# Side-chain changes in a nanobody against a Flavobacterium response regulator

The target, a response regulator from an unclassified Flavobacterium (possibly one domain of it): MTQTQTNPRNIFLVDDDAEDRELFSEALSQVDESARLTEISSCFTLMETLDNPEIPKPDIIFLDMDMPKFSGLECLKKLKASNKIQNLKIVVLSTYSHPQYVDEAYKNGASCYYVKPSRFPKLKEVISDALQGNWKKRIKNKRNFVVNYSGS

The starting nanobody: QVQLQESGGGLVQAGGSLRLSCAASGRTSILNTMGWFRQAPGKEREFVAAIVLNSDYTNYADSVKGRFTISRDNAKNTVYLQMNSLKPEDTAVYYCAASRVIVFGGDFDYWGQGTQVTVSS

Predicted complex (target, then binder):
Amino acid sequence: MTQTQTNPRNIFLVDDDAEDRELFSEALSQVDESARLTEISSCFTLMETLDNPEIPKPDIIFLDMDMPKFSGLECLKKLKASNKIQNLKIVVLSTYSHPQYVDEAYKNGASCYYVKPSRFPKLKEVISDALQGNWKKRIKNKRNFVVNYSGS
Amino acid sequence: QVQLQESGGGLVQAGGSLRLSCAASGRTSILNTMGWFRQAPGKEREFVAAIVLNSDYTNYADSVKGRFTISRDNAKNTVYLQMNSLKPEDTAVYYCAASRVIVFGGDFDYWGQGTQVTVSS
């Protein structure tokens, strides 16, 4: 039956780059002002946060694949190995659409793979698309798994 | 910009209690963690307590567990440190700290000026 979206959303952003987190925060506030954003700067902190029952679980996690010390792919692998992945909606952000990165993210249980755009309006489109759950409306296969706004 | 202003420090006898306050102002909506550190003369600044905002999660240094309680009043953008069963070893300048990201006792981004707590024997 009809299921209305509920706000506010509880959103985690995992990204070790402070400038990227600021841009995401600004874009999110313009897309959904009521959403609550939790910024996390490492996979280690994400895992500790998720293990803590006193911290509310997220509705969606945006995971940056390009963290230098602890890559987003290694983070996905840890989430899968610990059996956390099936209870989480993990949306990958990456500057790449290289098939190897896409294949590994798909294999390790990411919900969707967004190619990180270079322009602020496109970042808002990515966030809006992810929050609406548009990837759930597509048949999940390798072609539909990747969403690329940077080519527009 | 975030500014932090501590208050509530002072002189207290051993075994007594004191409540510190830290009022946050400015761009407070971006904060995810607030906490308290302390520094005794000639010693390094040490973690005391932290609270993850929008949650019930609190974390304490072993030396203060069971004696100190961190709490928050969301309406006032204020964090408190209730210090009970105070010891002379608790004498220090107490600093309020805040972070944009979740931290469990690590590095914080914003710092107050500090408030002196002195526990007499």

The site comprises target helix residues A18, R21, E22, S25, T45, E48 and T49, the strand R36–I40, and loop residues S41, N52 and E54–P56. Numbering is sequential along each chain, with no antibody scheme. All structures and binding changes here are computed predictions, not observations. Each round modifies the incumbent, the best design so far, and is compared with it.

## Round 1: Y57R/F104L

Y57R/F104L is expected to reduce affinity sharply. Binder Y57 (CDR2) rests against target N52 and I55, and F104 (CDR3) covers target T45, E48, T49 and I55. Without these rings no reliable pose emerges, perhaps because flat side chains suit this patch.

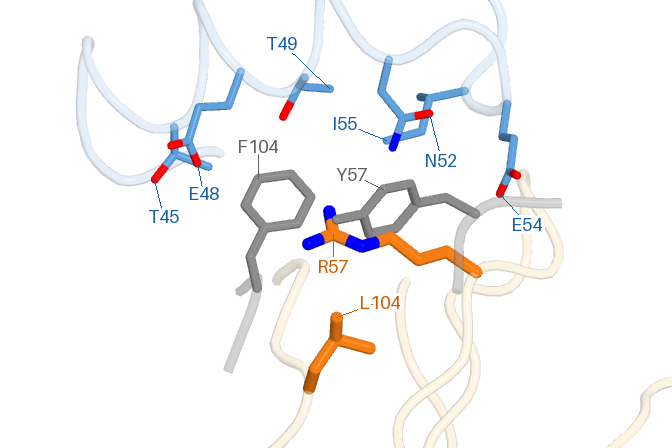
Y57R/F104L near target T45, E48, T49, N52, E54 and I55, with old side chains gray, new ones orange and target residues blue. Throughout, dashed lines are the polar contacts of just the one model drawn; some don't hold up in repeat predictions, and the text doesn't count them.

## Round 2: N32T/Y57H/F104N

This variant is far less likely to bind, by the model. It alters binder N32 (CDR1), which lies against target T38, and puts smaller, more polar groups beside target I55. Lost nonpolar burial may explain the uncertain placement.

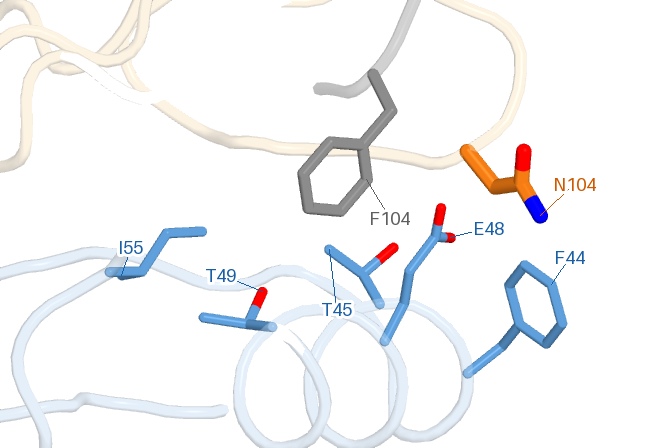
F104N laid onto the incumbent's pose, with target F44, T45, E48, T49 and I55.

## Round 3: N54L/Y57F/V101N

The combination is predicted to be strongly deleterious. Binder N54 (CDR2) only grazes target R36 and P56, while V101 (CDR3) sits against target R21 and E39. Position 57 loses its hydroxyl and 101 turns polar, but no dependable pose shows which matters.

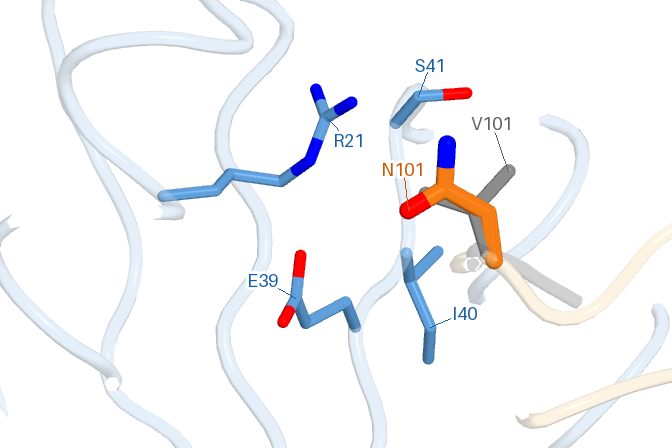
V101N laid onto the incumbent's pose, with target R21, E39, I40 and S41.

## Round 4: Y57L/V101F

Affinity is expected to fall with Y57L/V101F. Binder F101 retains valine's partners, and L57 keeps target I55 but trades N52 for E54. The pose shifts: binder R27 (CDR1) exchanges its salt bridge to target E22 for contacts with S25 and S29, while binder S55 leaves target I55 and D56 loses its backbone hydrogen bond to target E54. These losses may outweigh the gains.

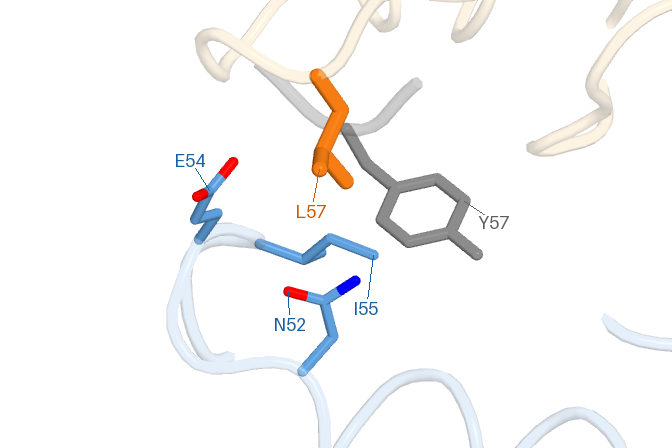
Y57L beside target N52, E54 and I55.

## Round 5: D56G/R100V/V101G

The model makes this variant much less likely to bind. Binder R100 (CDR3) forms salt bridges with target E22 and E39 and a hydrogen bond with S25, which valine's side chain cannot do. The glycines may also loosen both loops, and no convincing pose remains.

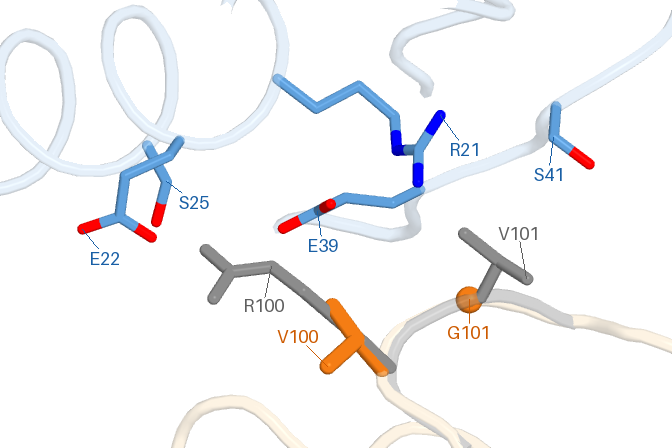
R100V/V101G laid onto the incumbent's pose, with target R21, E22, S25, E39 and S41.

## Round 6: N32Q/D56N/F104K

A large loss of affinity is expected. The changes at binder 32 and 56 are conservative, whereas K104 brings charge to the ring's site on target T45, T49 and I55. Nearby target E48 apparently offers too little compensation, although the pose is too uncertain to tell.

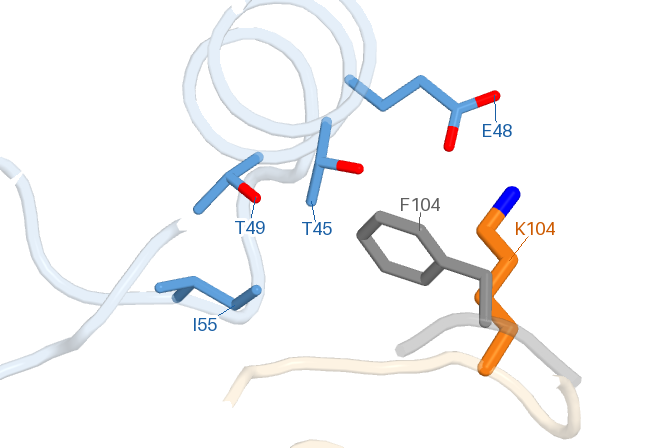
F104K among target T45, E48, T49 and I55.

## Round 7: D56Y/Y57M/I102V

These changes are predicted to be highly deleterious. Binder I102 (CDR3) touches target T38 and T45 and pairs backbones with E39, a bond valine could keep. Reshaping CDR2 beside target E54 and I55 seems the likelier reason that no clear pose survives.

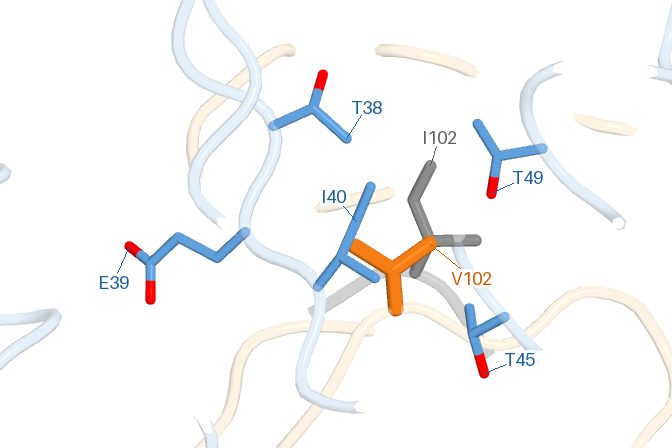
I102V with target T38, E39, I40, T45 and T49.

## Round 8: R27I/N54K/F104N

Binding becomes far less likely, by the model. Binder I27 cannot form the salt bridge to target E22, K54 adds positive charge near target R36, and the ring at 104 is gone. Any of these could underlie the unresolved placement.

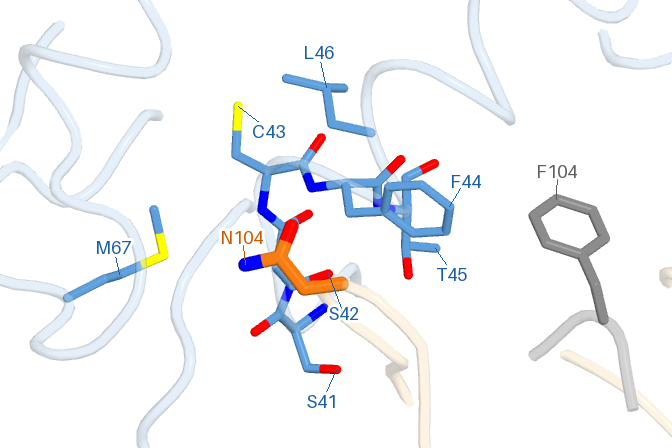
F104N laid onto the incumbent's pose, with target S41–L46 and M67.

## Round 9: R27N/N32S

R27N/N32S is expected to reduce affinity greatly. The binder loses a charge facing target E22 and shortens the side chain against T38. No reliable pose forms even with CDR3 intact, suggesting that CDR1 helps hold the complex.

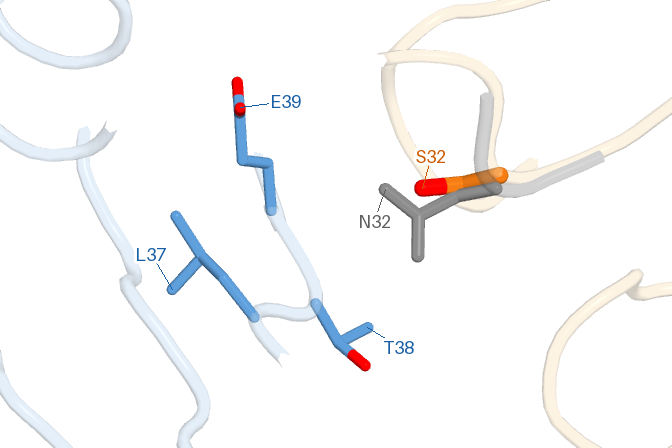
N32S beside target L37, T38 and E39.

## Round 10: N54Y/I102V/D109E

This set is predicted to be beneficial and becomes the incumbent. Binder Y54 rests on target R36, which asparagine only brushed. V102 keeps the backbone bond to target E39 and the contact with T45, while exchanging T38 for I40. Position 109 (CDR3) has no steady contact before or after. Closer packing along the strand may account for the gain, and valine's presence here points to CDR2 as the trouble in round 7.

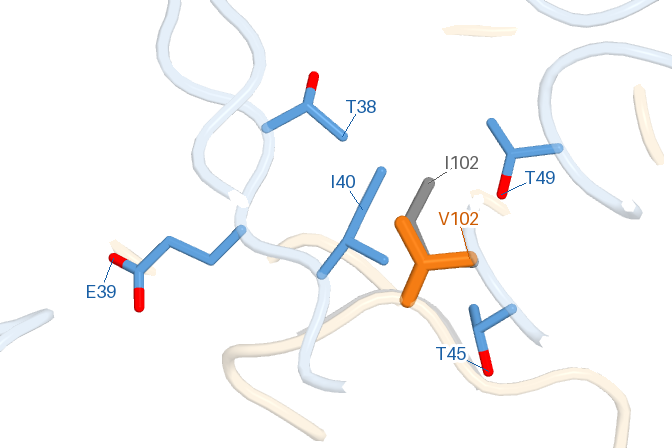
I102V against target T38, E39, I40, T45 and T49.

## Round 11: I30R/N32Q/V52F

I30R/N32Q/V52F is expected to enhance affinity and is carried forward. Binder positions 30 (CDR1) and 52 (CDR2) previously lacked steady contacts. R30 now lies against target E22 and forms a salt bridge with E39, despite the like charge of nearby R21, and F52 meets target I55. The longer Q32 keeps target T38 and hydrogen-bonds to the backbone of L37 and E39, so glutamine is tolerated in this setting, whatever happened in round 6.

Binder Y57 gains a hydrogen bond to target N52 and contact with E54, and V101 reaches target S41. The additions apparently outweigh the loss of binder S55, D56 and R100 contacts with target I55, E54 and E22, respectively.

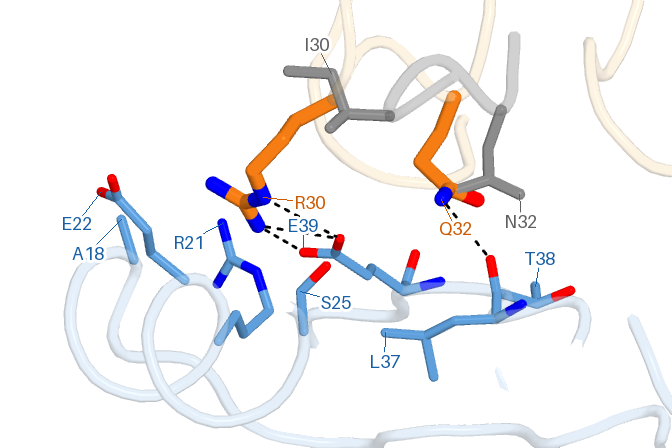
I30R/N32Q with target A18, R21, E22, S25, L37, T38 and E39.

## Round 12: S55D/V101Y/F104W

The prediction here is strongly deleterious. Binder S55 only skims target P56, but aspartate adds negative charge near target E54. Larger side chains at 101 and 104 may crowd their sites, and the model finds no trustworthy pose.

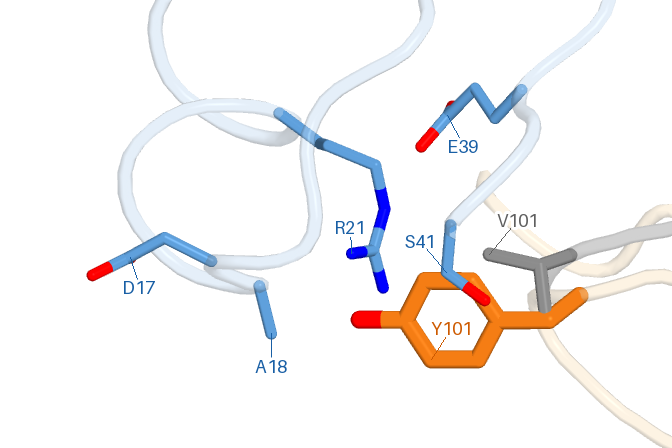
V101Y laid onto the incumbent's pose, with target D17, A18, R21, E39 and S41.

## Round 13: S55P/V101L/F104P

This variant is much less likely to bind, by the model, and its placement is uncertain. Binder L101 alters the shape facing target R21, E39 and S41. The prolines constrain both loops, and P104 is probably too small to span target T45 and I55.

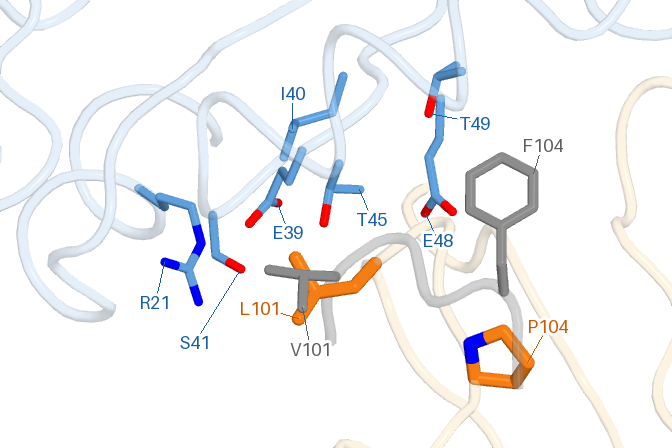
V101L/F104P with target R21, E39, I40, S41, T45, E48 and T49.

## Round 14: R30Y/F104N

R30Y/F104N is expected to reduce affinity severely, leaving no credible pose. The binder gives up both a charge facing target E39 and the ring against target I55, so their separate costs are unknown.

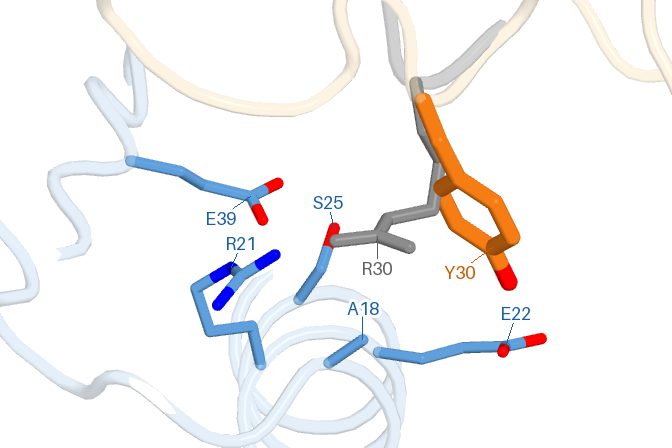
R30Y laid onto the incumbent's pose, with target A18, R21, E22, S25 and E39.

## Round 15: R30G/Y54F/V101I

These changes are predicted to be markedly deleterious. Binder G30 hardly reaches target E39, losing the salt bridge and the contact with E22. Y54, whose backbone now hydrogen-bonds to target R36, gives way to a phenylalanine against T38 and I55. Since I101 keeps valine's partners, the lost polar contacts are the likelier cause.

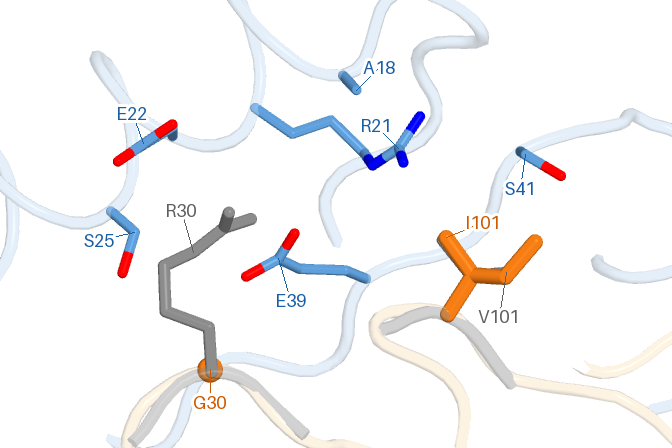
R30G/V101I with target A18, R21, E22, S25, E39 and S41.

## Round 16: Y54N/T58R

Y54N/T58R is expected to enhance affinity and becomes the incumbent. The restored binder N54 hydrogen-bonds to the backbone of target L37, replacing the bond to R36. Position 58 (CDR2) makes no steady contact with either side chain, so the contacts cannot explain any contribution from arginine.

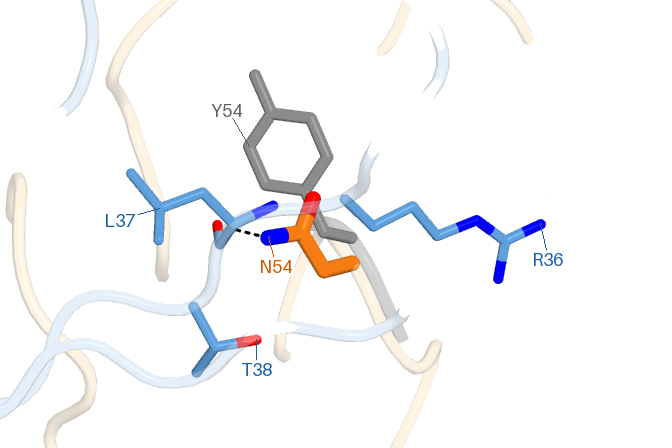
Y54N beside target R36, L37 and T38.

## The resulting design

The best design carries I30R/N32Q/V52F/T58R/I102V/D109E. It has a confidently modelled interface and is predicted to bind far better than the start.

Its sequence: QVQLQESGGGLVQAGGSLRLSCAASGRTSRLQTMGWFRQAPGKEREFVAAIFLNSDYRNYADSVKGRFTISRDNAKNTVYLQMNSLKPEDTAVYYCAASRVVVFGGDFEYWGQGTQVTVSS

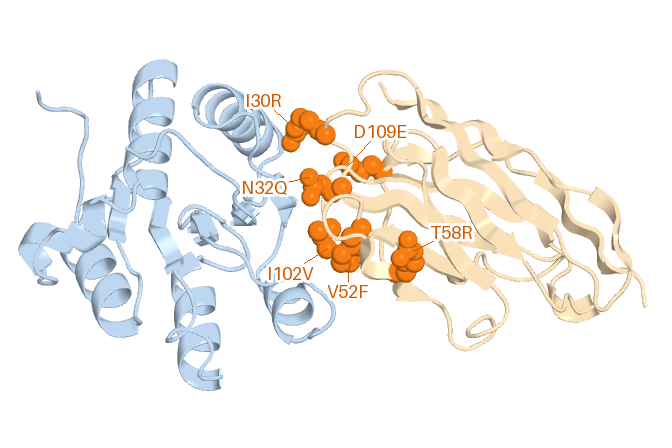
The final complex, with the target pale blue, the binder pale orange and side chains that differ from the start as orange spheres.

## What this target wants from a binder

The predictions favor positive charge facing target E22 and E39, supplied by binder R27 and R30; R100, prominent initially, is no longer among the main contacts. Along the target strand they favor backbone hydrogen bonds, from the amide side chains of binder Q32 and N54 and the main chain of V102, with compact valines packing at 101 and 102. Around target I55 they favor aromatic rings at binder 52, 57 and 104, the last also covering target T45, E48 and T49.

The changes to avoid are removing the CDR1 arginines and replacing binder Y57, V101 or F104. Every variant that does so is predicted to be deleterious, although changes always come in groups, so no single residue is shown to be indispensable.